Q: A tryptophan sits in a loop of the target, protein NATD1 from Photinus pyralis, with a large ring for a 93-residue minibinder to lean on.

The target: MSFLTKNVAQNLLYFLKKVHLPPGIWNQFLLEHDAVKHMFFMEVENAKIALFYSKTGDVFRLEYIKVPPNLQRRGFGRILAKETFKYIAMNNYKMSISCRFIKKIFEENKGDYKQFYIE

The starting binder: SRLRRLFDEVFELLREALSRFMGDEGVEFIVKFVRNASDEELEEVRELLRRENSSARYLFEIMVIAVREERKGSEKYRDALKFMKKYLKEMLQ

A model of the two together, with the target as the first chain:
Amino acid sequence: MSFLTKNVAQNLLYFLKKVHLPPGIWNQFLLEHDAVKHMFFMEVENAKIALFYSKTGDVFRLEYIKVPPNLQRRGFGRILAKETFKYIAMNNYKMSISCRFIKKIFEENKGDYKQFYIE
Amino acid sequence: SRLRRLFDEVFELLREALSRFMGDEGVEFIVKFVRNASDEELEEVRELLRRENSSARYLFEIMVIAVREERKGSEKYRDALKFMKKYLKEMLQ
Repeated sequence: MSFLTKNVAQNLLYFLKKVHLPPGIWNQFLLEHDAVKHMFFMEVENAKIALFYSKTGDVFRLEYIKVPPNLQRRGFGRILAKETFKYIAMNNYKMSISCRFIKKIFEENKGDYKQFYIE
Repeated sequence: SRLRRLFDEVFELLREALSRFMGDEGVEFIVKFVRNASDEELEEVRELLRRENSSARYLFEIMVIAVREERKGSEKYRDALKFMKKYLKEMLQ
């Protein structure tokens, strides 16, 4: 059952579809969140790249990234990690990091995300 | 207070950014919607944006915080507001 009326949904889409952000600031790949499988993911070239976590309260423990072989070493894991950090920051969550690769990306960007990080 | 100033700054930057895309009328519609929306309605919009315009979802989430959390004066958003302010300023350059 939809909670939005048809007119409200149409108006929201009409206005919000006008938003076009610069590619360099905003990643064109959509970050998706599957809270049941405890993963963030993106569809890239008809494949899925995924970051897996465990969660306690508002703290996401970022555990590993799975990238299909044909997408490896092309920067997609880095993109997925950064989008996950952004999601955490924008929703006022916290994170800890147990994965060496994700931690490396965090350290490269810690000026932006250090206030959301828990040891 | 500095926290209320942060909320005000983020809200005004957000309104400016959105107005560049959708005009003042669109901004007023979004603000009114977010101010009055149920949690179920907000979640439905999140799903809609995931399908139709993922670029807009971050701005929508900033609007939700700025509109619905300002009255509470919640300190827990201080770090998020600083991040949002930096982000919106970069977008408006």

What do the answers rest on?

A: Structures and outcomes alike are computed, not measured, with each sequence change judged from a predicted interface. Each variant is made from the current lead and compared with it.

Q: Binder L48 in helix 3 rests on target L13, and L59 in helix 4 on that tryptophan, W26. With L48N and L59N, does the variant hold onto the target as well as before?

A: No, its predicted hold is far weaker, and no reliable pose emerges. Small polar amides probably suit these greasy surfaces poorly, though the pair cannot be judged separately.

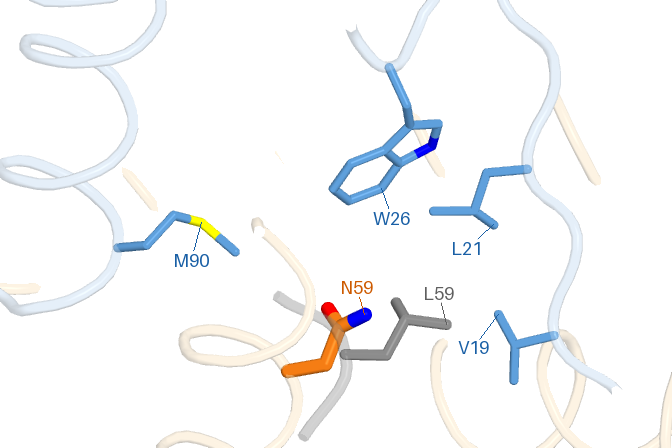
L59N on the earlier pose near target V19, L21, W26 and M90, with the old side chain gray, the new one orange and target residues blue. Throughout, dashed lines are the polar contacts of just the one model drawn; the description keeps to bonds found in a majority of the models.

Q: Binder F21 in helix 1 lies against target K18, V19, H20 and L21, while R57 in helix 4 grazes target L31. Will the target be bound less tightly after F21M and R57A?

A: Yes, less tightly, by prediction, and the binder's placement becomes uncertain. Methionine may cover that stretch less well than a flat ring, but removing the arginine could also matter.

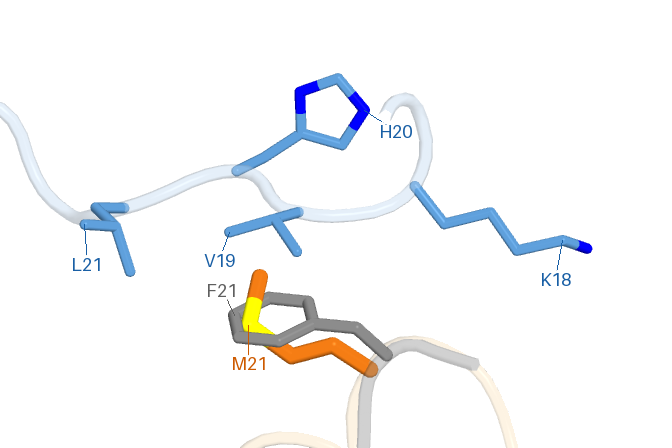
F21M on the earlier pose, beside target K18, V19, H20 and L21.

Q: Binder L81 in helix 5 has no lasting contact with the target. Is binding lost with L81K?

A: Yes, predicted binding declines, with no dependable pose. Interface contacts don't explain this; the leucine may support the binder's own fold.

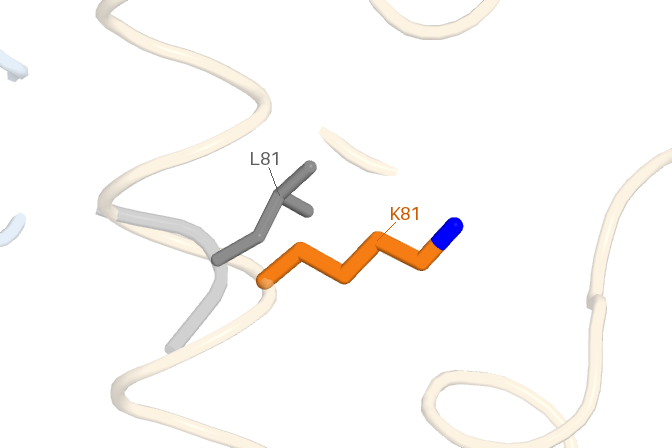
L81K on the earlier pose, with no target residue close enough to show.

Q: Back to binder L48, on target L13. Is L48E worth synthesizing if my goal is tighter binding?

A: No, it is predicted to bind worse, and it finds no convincing pose. A charged carboxylate is probably a poor neighbor for the target's leucine, which fits the earlier result involving asparagine.

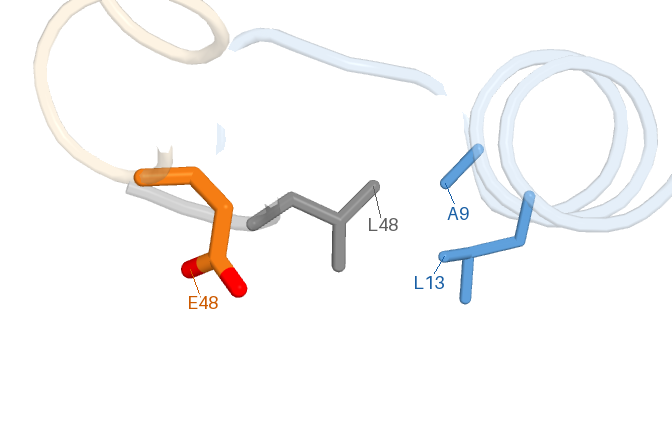
L48E on the earlier pose, near target A9 and L13.

Q: L59Q changes only the binder leucine that meets target W26. Is that a gain, a loss or neutral?

A: A predicted loss, again without a trustworthy pose. Both amides tried here appear in weaker variants, suggesting that this spot by the ring prefers a nonpolar side chain.

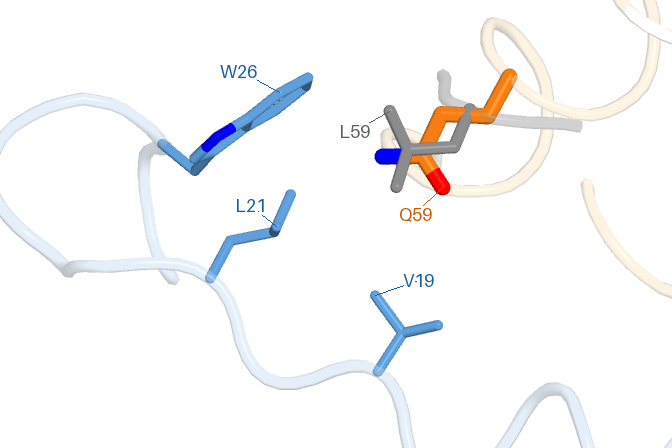
L59Q on the earlier pose, near target V19, L21 and W26.

Q: Binder E52 in helix 3 touches target L13 and forms a salt bridge with K17. Does the E52V variant keep as good a grip?

A: Yes, and a better one in the prediction, so it becomes the current lead. Valine lies against K17, while binder N53 loses its contact with that lysine and its hydrogen bond to the target's L16 backbone. An exposed salt bridge may be worth little, and the lysine's hydrocarbon stem can serve as a nonpolar partner.

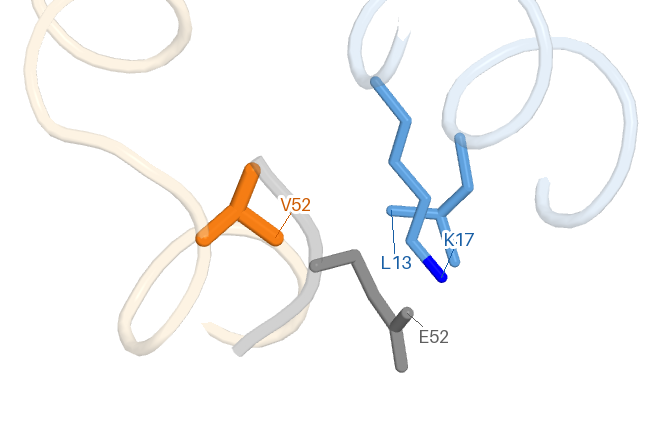
E52V beside target L13 and K17.

Q: Binder K76 in helix 5 hydrogen-bonds through its backbone to target N92. Does K76N loosen binding?

A: Yes, predicted binding is far looser, and no pose is well defined. Asparagine has the same backbone groups, so the contact alone doesn't explain it. The local conformation may change.

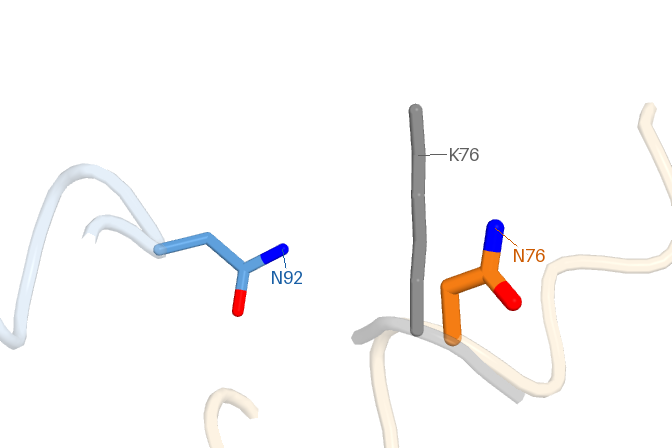
K76N on the earlier pose, beside target N92.

Q: Binder D79, also in helix 5, forms a salt bridge with target K94 and touches Q115 and F116. Is binding lost with D79P?

A: Yes, it declines in the prediction. Proline keeps the contacts with Q115 and F116 but cannot pair with K94. That may be the cost, although contacts elsewhere shift too.

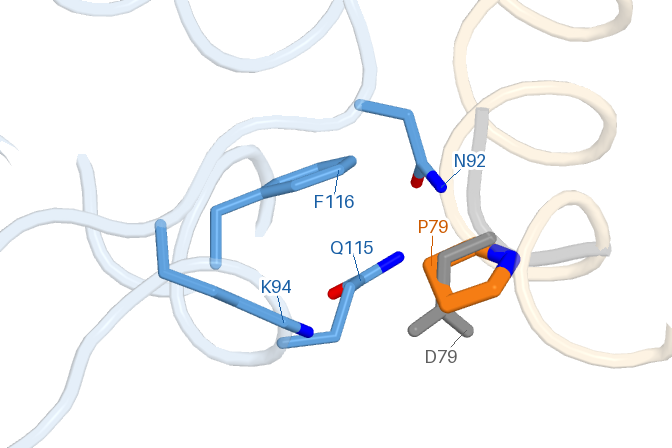
D79P among target N92, K94, Q115 and F116.

Q: Binder D24 in helix 2 makes no steady target contact, and M91 in helix 5 now only brushes target L21. Is D24P with M91A worth making for tighter binding?

A: No, it is expected to bind worse. P24 stays clear of the target and A91 settles against L21. Binder S55 and Y58 gain hydrogen bonds, while M22 leaves target L16. These mixed changes don't single out either replacement.

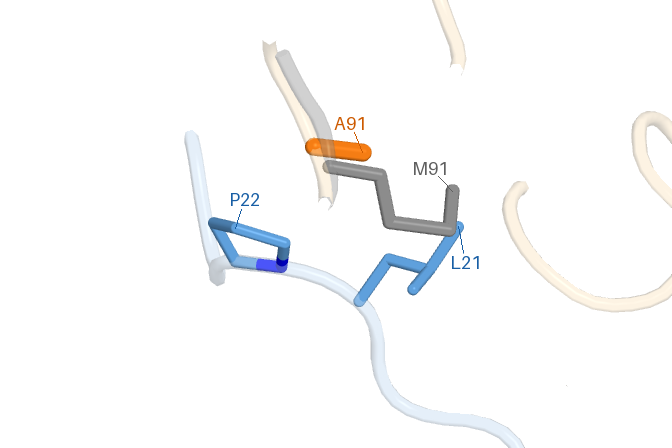
M91A near target L21 and P22.

Q: Binder S54, in the loop before helix 4, skims target L30 and L31, and R78 in helix 5 has no regular target partner. How would you label S54P with R78K?

A: A large predicted loss, with no credible pose. Proline might restrict a loop close to the target, but this variant cannot separate the replacements.

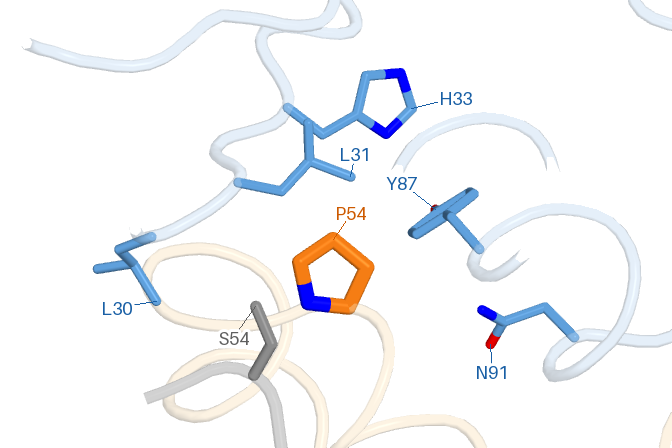
S54P on the earlier pose, near target L30, L31, H33, Y87 and N91.

Q: Binder E69 in helix 4 has no steady target contact, and D79 still meets target K94, Q115 and F116. With E69Q and D79P together, does the binder hold on as well?

A: Yes, and far better by prediction; both replacements join E52V in the current lead. Q69 hydrogen-bonds to the backbone of target M90, and P79 rests on Q115 and F116. Glutamine can donate a hydrogen bond to a carbonyl, which charged glutamate cannot. Since D79P alone does worse on the same background, the gain probably comes from E69Q or from the combination.

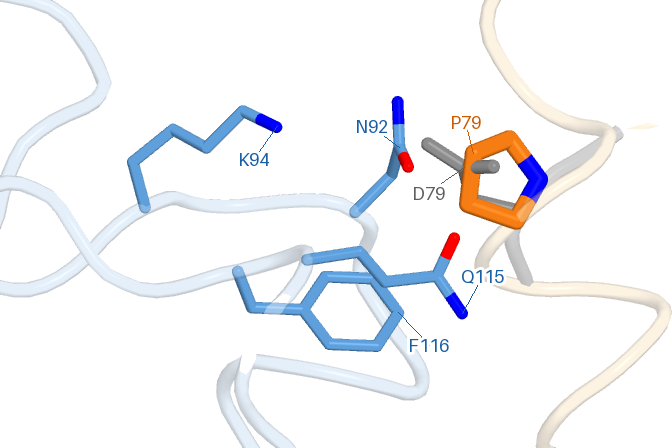
D79P with target N92, K94, Q115 and F116.

Q: Binder F29 in helix 2 nestles against target V8, N11, L12 and F15. Will the target be held less tightly after F29N?

A: Yes, far less tightly in the prediction. N29 makes no stable contact, and the pose shifts, with binder A17, L18 and F21 taking over target F15 from M22 and I30. The aromatic ring probably anchors this helix in a way a small amide cannot.

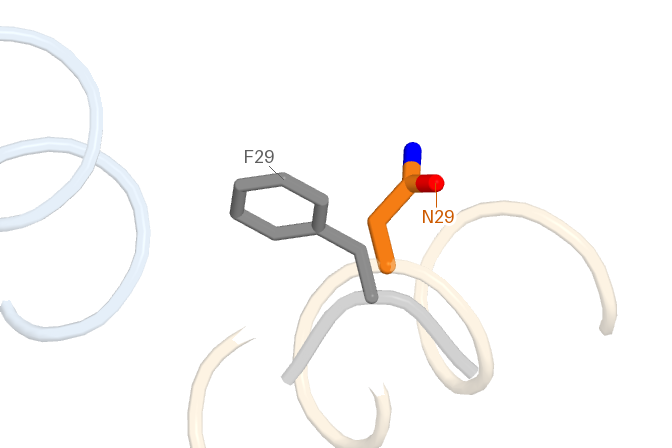
F29N with the old binder laid onto the new pose and no target residue close enough to show.

Q: Next door, binder I30 touches target F15 and L16. Does I30V cost any binding?

A: No, predicted binding is about the same, and the current lead stays. Valine keeps L16 but no longer reaches F15, while binder V45 regains contact with target L4. A slightly shorter branched, nonpolar side chain seems sufficient.

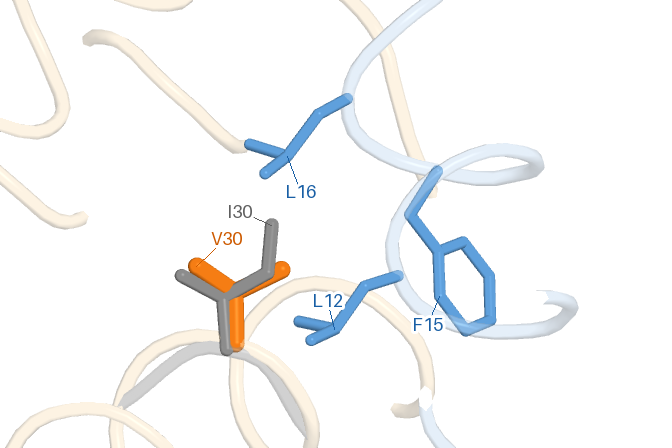
I30V near target L12, F15 and L16.

Q: Binder R57 now lies on target L30, and A80 in helix 5 sits against target M90 and N92. Would R57M with A80M be worth synthesizing?

A: No, it is predicted to bind far worse, and its position on the target is unresolved. Methionine may crowd the space alanine fits. However, both variants that replace R57 do worse, so neither replacement can be blamed alone.

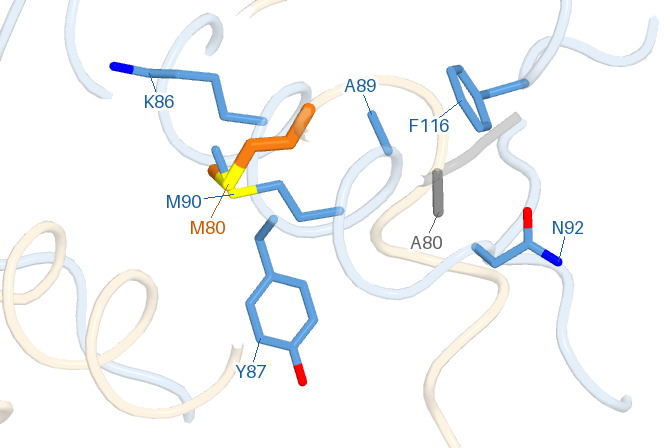
A80M on the earlier pose, among target K86, Y87, A89, M90, N92 and F116.

Q: Binder R78 still has no steady target contact. Is R78K alone a gain, a loss or neutral?

A: A predicted gain, and it enters the current lead. K78 also stays off the target, so any effect is presumably indirect. Binder N53 and R57 gain hydrogen bonds to the backbone of target Q28 and N27 respectively, while S54 loses its bond to N27. This casts suspicion on S54P in the earlier pair, though the background differs.

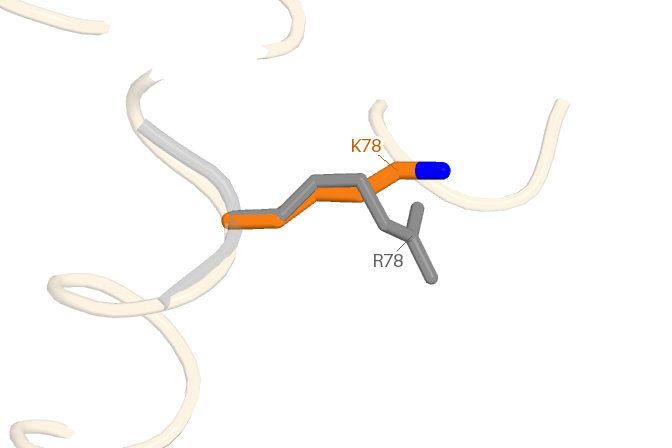
R78K, with no target residue near enough to draw.

Q: The binder's K86 in helix 5 forms a salt bridge with target D112. Does the K86Y variant hold on as well as before?

A: No, its predicted hold is far weaker, with no settled pose. Tyrosine removes the positive charge and adds a bulky ring, and either could hurt beside the aspartate.

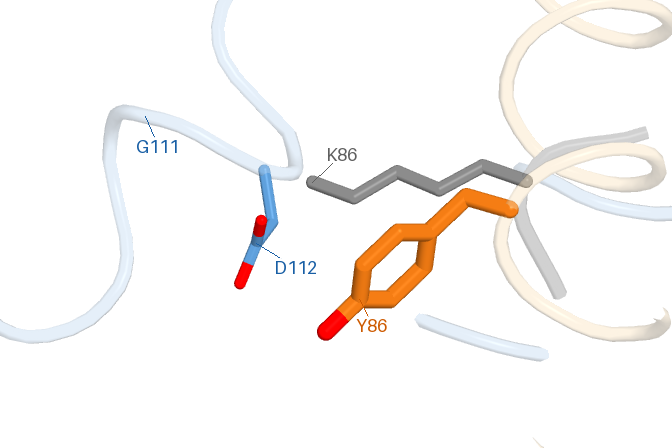
K86Y on the earlier pose, near target G111 and D112.

Q: Which design comes out best overall?

A: The one carrying E52V, E69Q, R78K and D79P. It is predicted to bind far better than the start, with a confidently modelled interface.

Its sequence: SRLRRLFDEVFELLREALSRFMGDEGVEFIVKFVRNASDEELEEVRELLRRVNSSARYLFEIMVIAVRQERKGSEKYKPALKFMKKYLKEMLQ

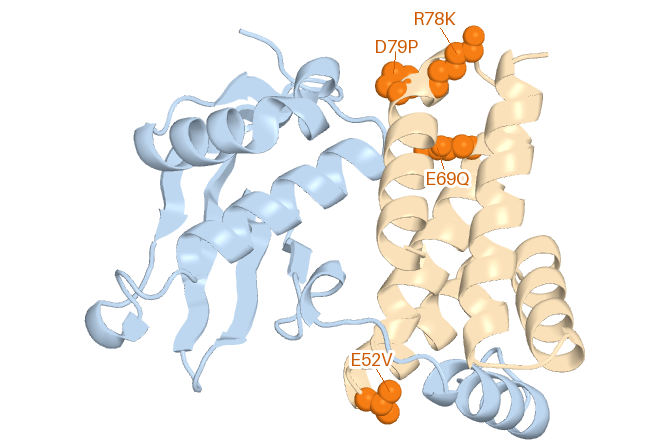
The final complex, with the target pale blue, the binder pale orange and the side chains that differ from the start as orange spheres.

Q: What does this target want from a binder?

A: The predictions favor broad nonpolar coverage with well-placed polar partners. On the target's first helix, binder F29 supplies an aromatic ring against L12 and F15, and position 30 accepts isoleucine or valine against L16. Binder F21 covers target K18 to H20, though it is only changed in a pair. Leucines at binder 48 and 59 fare better than polar replacements, and valine beats glutamate at 52, although 48 and 52 end without steady target contacts.

Around target W26, binder R57 and Y58 touch the ring and hydrogen-bond to the backbone of target N27. Target M90 is surrounded by binder I62, I65, A80, F83, M84 and Y87, with Q69 bonding to its backbone. Most of these are never varied, so their roles rest on modelled contacts.

The predictions also favor lysine at binder 86, opposite target D112, and at 76 and 78. They argue against polar side chains at 29, 48 and 59, lysine at 81, and proline at 79 without Q69. Proline at 54 and extra bulk at 80 are best avoided too, on the weaker evidence of paired replacements.